# Shaping a nanobody against an Aneurinibacillus CxxH/CxxC protein

A lone arginine, set in a loop, supplies the only positive side chain at this acid-rich site on the target, a CxxH/CxxC protein from Aneurinibacillus.

Target sequence: MLDPVKKEYLENGGERFIVCAADQLELALDEFVDEYGEAPDVYVLSEVEKEVVGWKAPKTCRYSAEKPAYILL

Starting nanobody: EVQLLESGGGEVQPGGSLRLSCAASGFTISSHSTHWYRQAPGKQREWVSTISKSGDTYYASSVKGRFTISRDNAKNTLYLQMSSLRAEDTAVYYCAKIKSGLGYGLDYIYWGQGTLVTVKP

Predicted complex (target, then binder):
Amino acid sequence: MLDPVKKEYLENGGERFIVCAADQLELALDEFVDEYGEAPDVYVLSEVEKEVVGWKAPKTCRYSAEKPAYILL
Amino acid sequence: EVQLLESGGGEVQPGGSLRLSCAASGFTISSHSTHWYRQAPGKQREWVSTISKSGDTYYASSVKGRFTISRDNAKNTLYLQMSSLRAEDTAVYYCAKIKSGLGYGLDYIYWGQGTLVTVKP
Repeated sequence: MLDPVKKEYLENGGERFIVCAADQLELALDEFVDEYGEAPDVYVLSEVEKEVVGWKAPKTCRYSAEKPAYILL
Repeated sequence: EVQLLESGGGEVQPGGSLRLSCAASGFTISSHSTHWYRQAPGKQREWVSTISKSGDTYYASSVKGRFTISRDNAKNTLYLQMSSLRAEDTAVYYCAKIKSGLGYGLDYIYWGQGTLVTVKP
């Protein structure tokens, strides 16, 4: 499911991503494009955690203390 | 140094309106996303609204349709227009800017001192 390039990026300690709650997705998309100049892929965070062994997501969303649901990268 | 100073809080009846202001210094408000948060007694601070640097606006589902975020770039000031206020809106309201470079979690956010909004029963 995860693009192999994105998987390798996270495995190598890449930090260019946003994690967010479900109701923050539109905001996160806007902010990703504003910050990085390109549209992200959107993944369910729990699926990425399963696929990228040893990678640890931030415990909270970029915008709140809520548990994140999505990762944009 | 980044500073955020909230004002405009007070007591209001249900169904009433208030306008909150946040005077920003140490950065240009139009060059960054800026946010409103709130914290009710005994609860975690929660996100309320954001205006992006491009001017797009976003709202938590609990306030959508009732609250309007805006800014005045000439005054470097952020606003929150609150309408149709309910008891559940009672909280200290904070304006916020996310710190550059890390961007995750509440520890990476510049906060104002807050302004209290009380919606009386």

All structures and outcomes here come from computation, and none was measured. Each round mutates the incumbent, the best binder so far.

## Round 1

The starting nanobody has no reliable placement on the target, and so no contacts to read. What do S33P in CDR1 and Y58V in CDR2 do?

Predicted binding is reduced, and the starting design stays. The placement remains uncertain, so contacts cannot explain why.

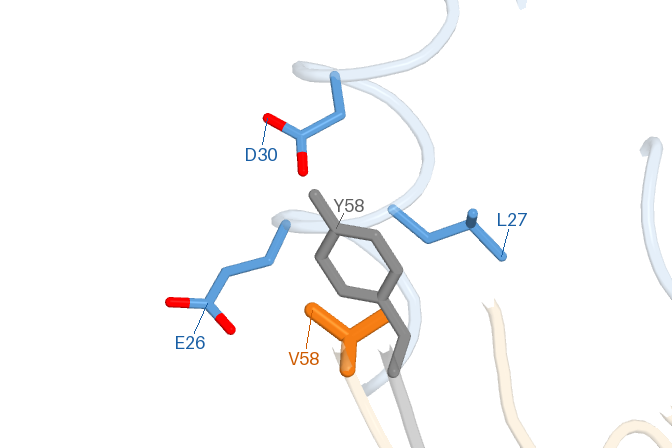
Y58V, with the old side chain in gray, the new one in orange, and target Glu26, Leu27 and Asp30 in blue. In every panel, a dashed line is a polar contact in that particular model; some don't hold up in repeat predictions, and the text doesn't count them.

## Round 2

What if S33F puts an aromatic ring in place of Ser33, which has no assignable contacts?

Predicted binding is greatly improved, and this becomes the incumbent. The nanobody now docks with Phe33 against target Leu27, Asp30, Glu31 and Asp34. The ring probably anchors it by covering the leucine and the nonpolar stems of these helical acids.

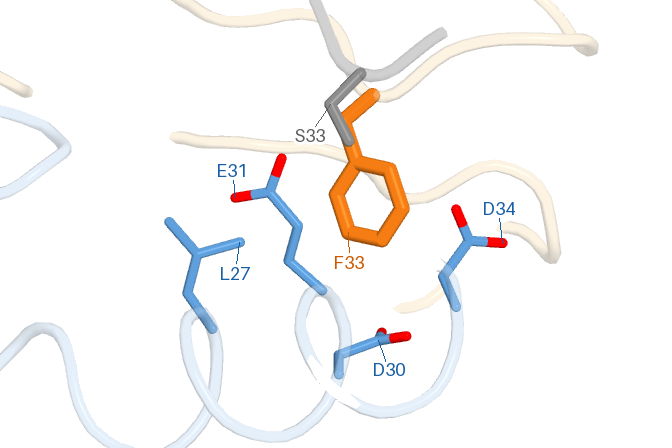
S33F beside target Leu27, Asp30, Glu31 and Asp34.

## Round 3

Lys53 in CDR2 forms a salt bridge with target Asp34, and Leu102 in CDR3 rests on target Glu35 and Tyr36. How do K53N and L102K fare?

The calculation disfavors the pair. Asn53 hydrogen-bonds to Asp34, while Lys102 turns to pair with target Glu15. Binder Leu106 gains contact with target Ser64 and Ala65, but binder Ser61 loses its hydrogen bond to target Asp23. The new interactions apparently fail to repay the old, though either mutation could be responsible.

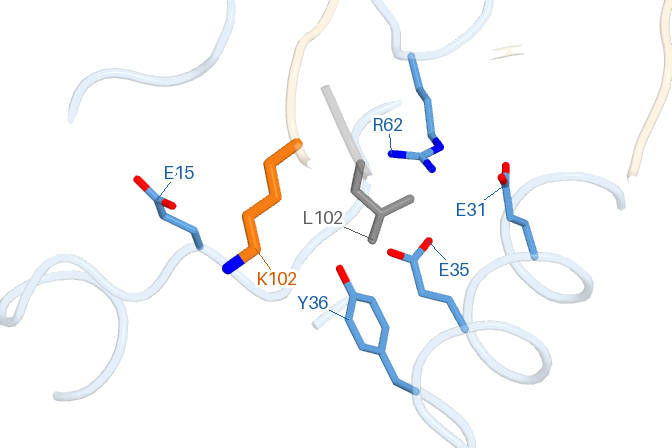
L102K with target Glu15, Glu31, Glu35, Tyr36 and Arg62.

## Round 4

Binder Tyr58 lies across target Glu26, Leu27 and Asp30, hydrogen-bonding to the last. What happens when Y58K joins K53R, which replaces the lysine paired with target Asp34?

Predicted binding is sharply reduced, and no dependable docking remains. Losing the tyrosine's broad contact is a plausible cause, although neither mutation is tested alone.

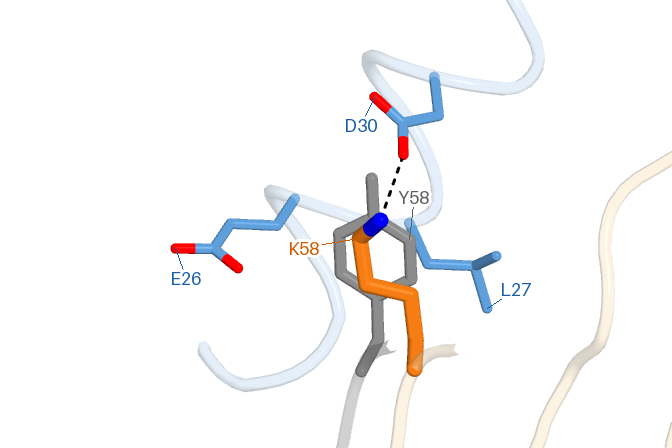
Y58K with target Glu26, Leu27 and Asp30.

## Round 5

Ser52 in CDR2 grazes target Asp30, and Leu106 in CDR3 brushes target Ser64 and Tyr63. What comes of S52G and L106E?

The pair is favored by the calculation and carried forward. Neither new residue holds a lasting contact, but the backbone of binder Gly101 gains a hydrogen bond to target Arg62. The benefit may be indirect, arising from how the loops settle.

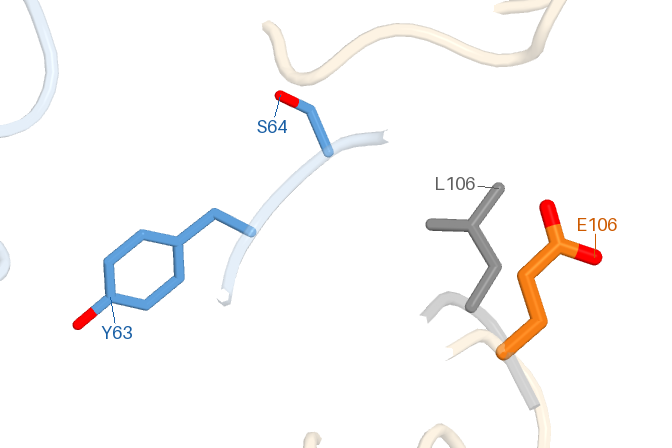
L106E with target Ser64 and Tyr63.

## Round 6

Binder Phe33 covers target Leu27, Asp30, Glu31 and Asp34. How does a different ring, F33H, compare?

Predicted binding is reduced. His33 hydrogen-bonds to Asp30 and touches Asp34, but leaves Leu27 and Glu31. Binder Gly101 and Leu102 also release target Arg62 and Tyr36, respectively. A smaller, more polar ring seems to cover this patch less well.

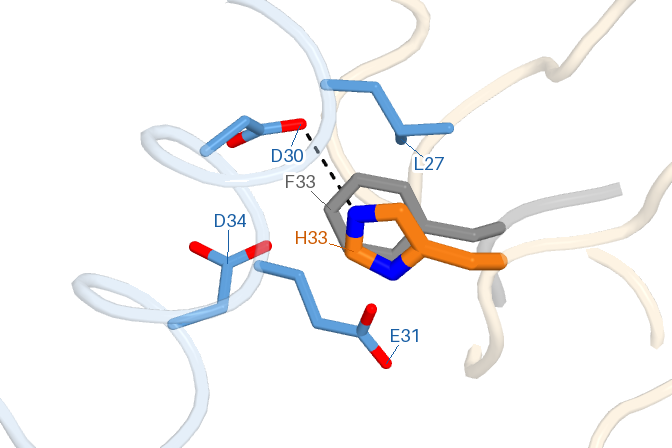
F33H beside target Leu27, Asp30, Glu31 and Asp34.

## Round 7

Tyr104 in CDR3 hydrogen-bonds to the target backbone at Phe17 and Val19 and leans on Val19, Cys61 and Arg62. What does Y104E do?

It is disfavored by the calculation. Glu104 retains only the Arg62 contact, and binder Gly101 loses its bond to that arginine. A carboxylate may be costly to tuck against the backbone of an already acidic target.

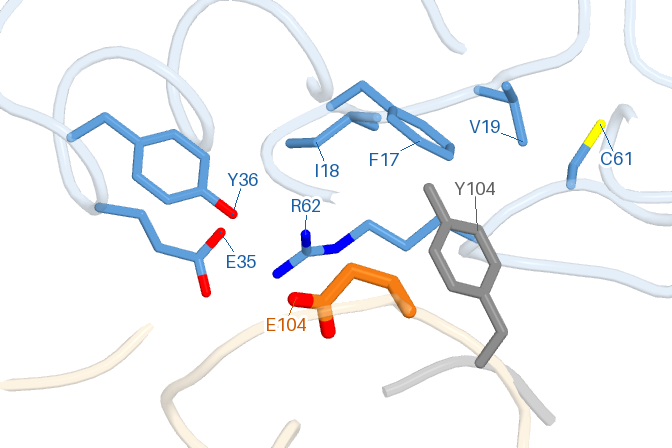
Y104E among target Phe17, Ile18, Val19, Glu35, Tyr36, Cys61 and Arg62.

## Round 8

Asp56 in CDR2 sits near the similarly charged target Asp30. In CDR3, Ile98 touches target Arg62 and Tyr63, while Ser100 has no regular partner. What follows from D56T, I98D and S100G?

Predicted binding is essentially unchanged, so the incumbent stays. Thr56 skims Asp30, Gly100 remains unengaged, and Asp98 lands near target Glu31. Relieving repulsion in one place may be offset by adding it in another.

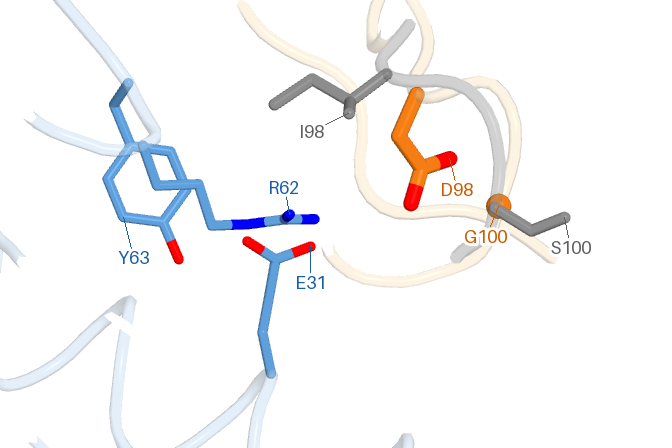
I98D and S100G with target Glu31, Arg62 and Tyr63.

## Round 9

How does Y104L fare, replacing the tyrosine that bonds to the backbone of target Phe17 and Val19?

The result is reduced predicted binding. Leu104 meets target Pro58 instead, and binder Ser61, Leu102 and Gly103 lose interactions with target Asp23, Tyr36 and Arg62, respectively. The branched side chain may fit awkwardly and unsettle the loop.

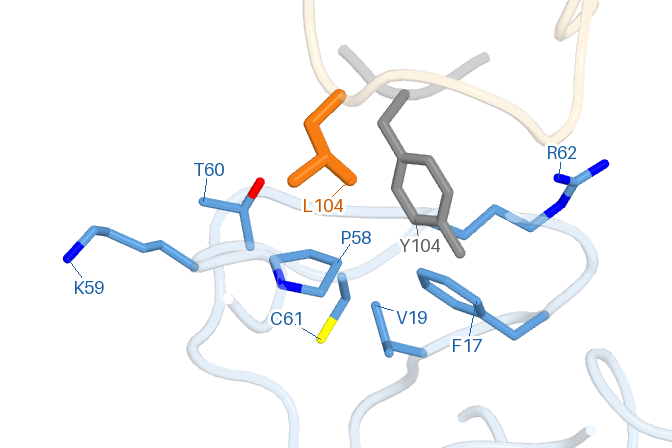
Y104L among target Phe17, Val19, Pro58, Cys61 and Arg62.

## Round 10

Binder Ile98 rests against target Arg62 and Tyr63, while Tyr108 and Ile109, also in CDR3, make no persistent contact. What do I98D, Y108A and I109F bring?

The calculation strongly favors them, and all three enter the incumbent. Asp98 forms a salt bridge with Arg62 despite nearby target Glu31. Ala108 lightly touches Arg62, Phe109 grazes Arg62 and Tyr63, and binder Gly101 loses its bond to Arg62. The bridge probably helps, but I98D did not form it in round 8, so credit belongs to the combination.

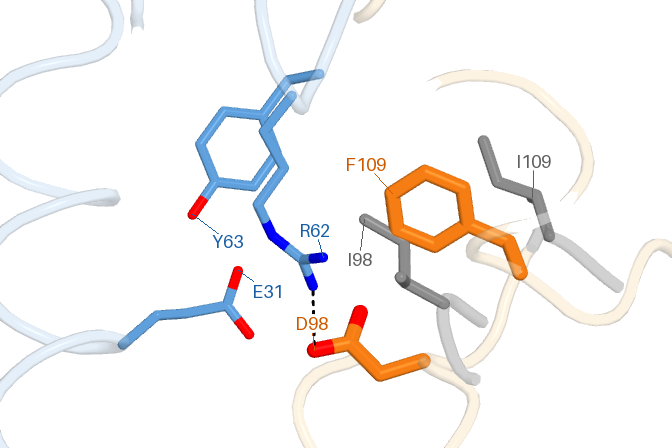
I98D and I109F with target Glu31, Arg62 and Tyr63.

## Round 11

Binder Phe33 sits on the target helix from Leu27 to Asp34, and Tyr104 reaches target Phe17, Val19, Pro58, Cys61 and Arg62. What if F33S and Y104S make both serines?

Predicted binding is greatly reduced, and the nanobody shifts. Ser33 hydrogen-bonds to target Glu35, while Ser104 still bonds to the backbone of Phe17 and Val19. Binder framework residues Tyr37 and Trp47 leave target Tyr63 and Asp23, respectively. Given round 2, losing Phe33 is the likelier cause.

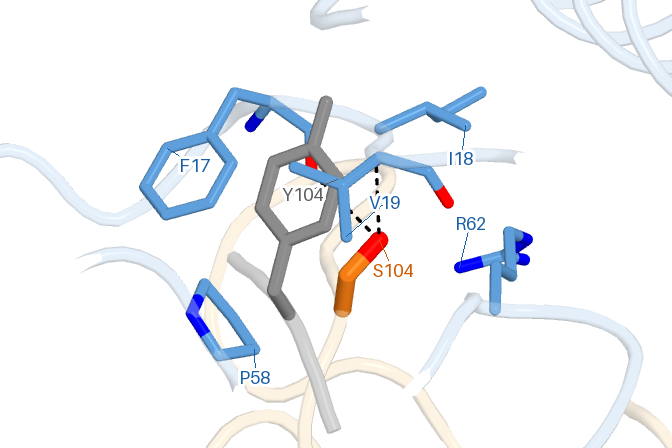
Y104S, with the old binder overlaid on the new pose, near target Phe17, Ile18, Val19, Pro58 and Arg62.

## Round 12

Binder Gly52 just reaches target Asp30, and Tyr58 hydrogen-bonds to it while covering target Glu26 and Leu27. How do G52H and Y58K compare?

They are strongly disfavored by the calculation. His52 presses on Asp30, and Lys58 forms a salt bridge with it while still touching Glu26 and Leu27. Binder Trp47, however, loses target Asp23 and Tyr63. Added bulk at 52 or the missing ring at 58 may disturb how the framework sits.

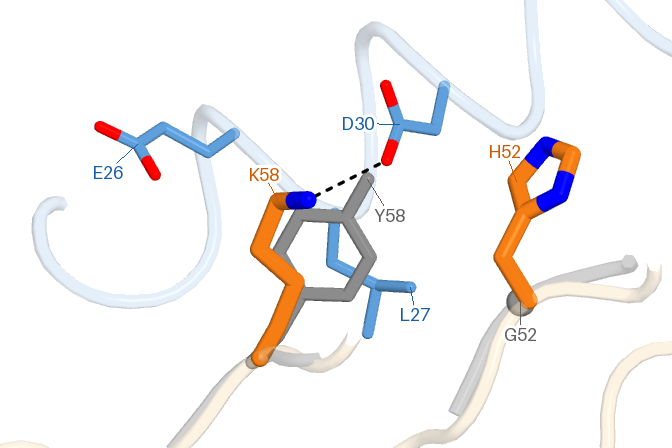
Y58K and G52H with target Glu26, Leu27 and Asp30.

## Round 13

Binder Leu102 nestles among target Ile18, Glu31, Glu35, Tyr36 and Arg62. What does L102F change?

Predicted binding is reduced. Phe102 has the same neighbors, so the contacts do not explain the result. The space may simply suit leucine better than a larger, rigid ring.

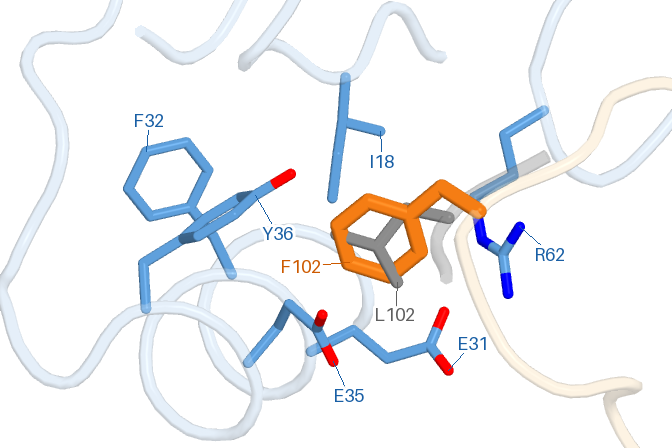
L102F among target Ile18, Glu31, Phe32, Glu35, Tyr36 and Arg62.

## Round 14

Binder Asp56 still lies near the negative charge of target Asp30. What is the effect of D56M?

It leaves predicted binding about unchanged and is not kept. Met56 makes only glancing contact with Asp30, which suggests that the original repulsion costs little.

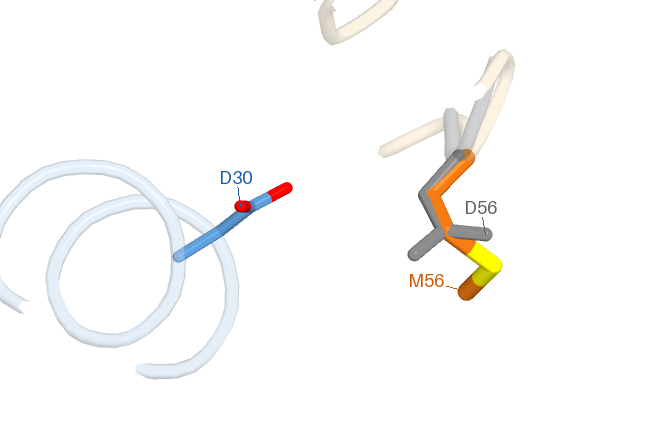
D56M beside target Asp30.

## Round 15

Binder Tyr58 spans target Glu26, Leu27 and Asp30. In CDR3, Gly105 brushes target Cys61 and Arg62, and Phe109 skims Arg62 and Tyr63. What happens with Y58L, G105R and F109R?

Predicted binding is steeply reduced, with no trustworthy placement left. Leucine cannot make the tyrosine's hydrogen bond, and the new arginines may repel Arg62, but these effects cannot be separated.

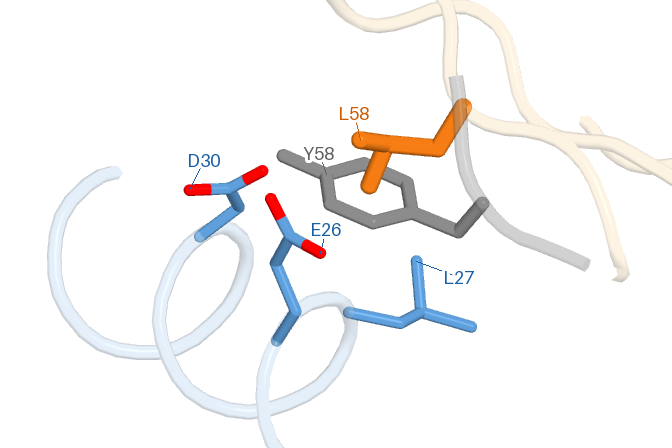
Y58L with target Glu26, Leu27 and Asp30.

## Round 16

Binder Tyr104 bonds to the backbone of target Phe17 and Val19 and lies against Val19, Pro58, Cys61 and Arg62. What does Y104S do alone?

Predicted binding is roughly unchanged, and the incumbent keeps its tyrosine. Ser104 merely grazes Cys61 and Arg62, so the tyrosine's contacts appear dispensable here. Glutamate and leucine, tried on an earlier incumbent, may have brought penalties that a small, neutral residue avoids. This also points to F33S as the main problem in round 11.

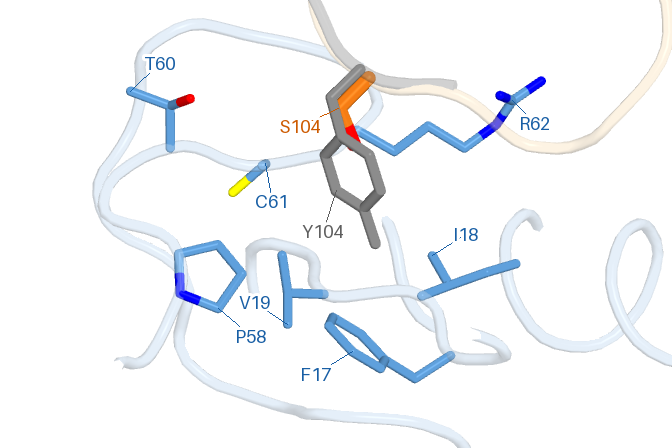
Y104S among target Phe17, Val19, Pro58, Cys61 and Arg62.

## Round 17

Binder Phe33 covers target Leu27, Asp30, Glu31 and Asp34, and Leu102 sits among target Ile18, Glu31, Glu35, Tyr36 and Arg62. How do F33R and L102F fare?

The calculation disfavors them heavily. Arg33 forms salt bridges with Glu31 and Glu35, but abandons Leu27 and approaches the positive Arg62. Phe102 keeps the leucine's partners. Binder Lys53 switches from Asp34 to Glu35, and the framework loses contacts with target Asp23. Since L102F alone costs less, F33R probably adds to the loss.

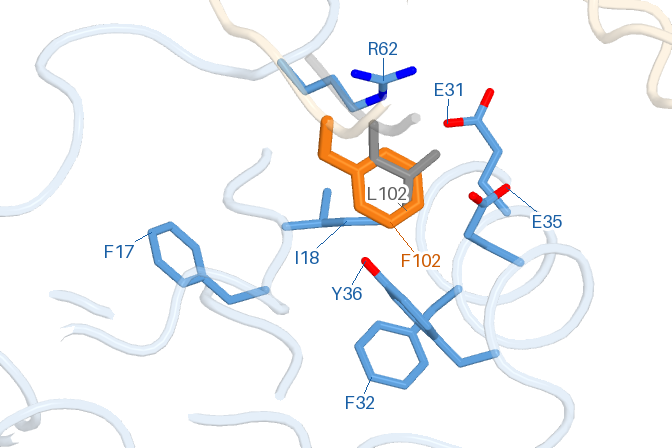
L102F among target Phe17, Ile18, Glu31, Phe32, Glu35, Tyr36 and Arg62.

## What does this target want from a binder?

The best design is the incumbent from round 10, carrying S33F, S52G, I98D, L106E, Y108A and I109F. Its interface is modelled with confidence, and predicted binding is greatly improved over the start.

Final sequence: EVQLLESGGGEVQPGGSLRLSCAASGFTISSHFTHWYRQAPGKQREWVSTIGKSGDTYYASSVKGRFTISRDNAKNTLYLQMSSLRAEDTAVYYCAKDKSGLGYGEDAFYWGQGTLVTVKP

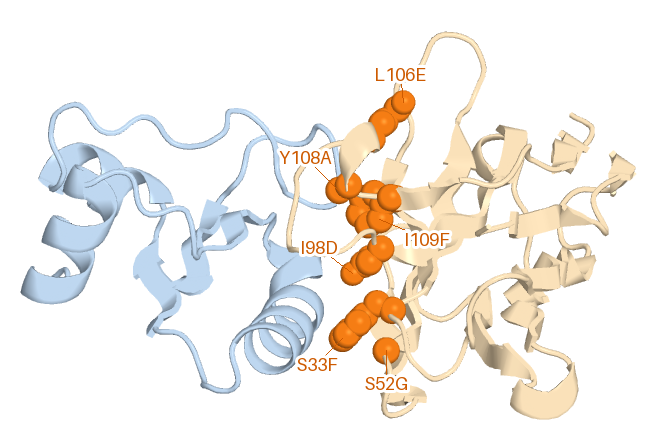
The final complex, with the target pale blue, the binder pale orange and the side chains that differ from the start as orange spheres.

Along the target's acidic helix, the predictions favor aromatic cover. The clearest case is binder Phe33, over target Leu27 and the neighboring acids. Binder Tyr58 adds a ring and a hydrogen bond to target Asp30, and binder Lys53 pairs with target Asp34, though neither is mutated alone.

Around target Arg62, they favor leucine at binder position 102, and Asp98 in company with Ala108 and Phe109. Gly52 and Glu106 are likewise favored as a pair. The binder's framework completes the interface, with Tyr37, Trp47 and Ser61 between them holding target Tyr63 and Asp23. Binder position 56 accepts aspartate or methionine, and 104 accepts tyrosine or serine.

The predictions argue against polar or charged replacements at 33, phenylalanine at 102, and glutamate or leucine at 104. They also caution against adding positive charge merely because the target is acidic: every design that trades a well-seated ring or leucine for lysine or arginine is disfavored, even when new salt bridges form.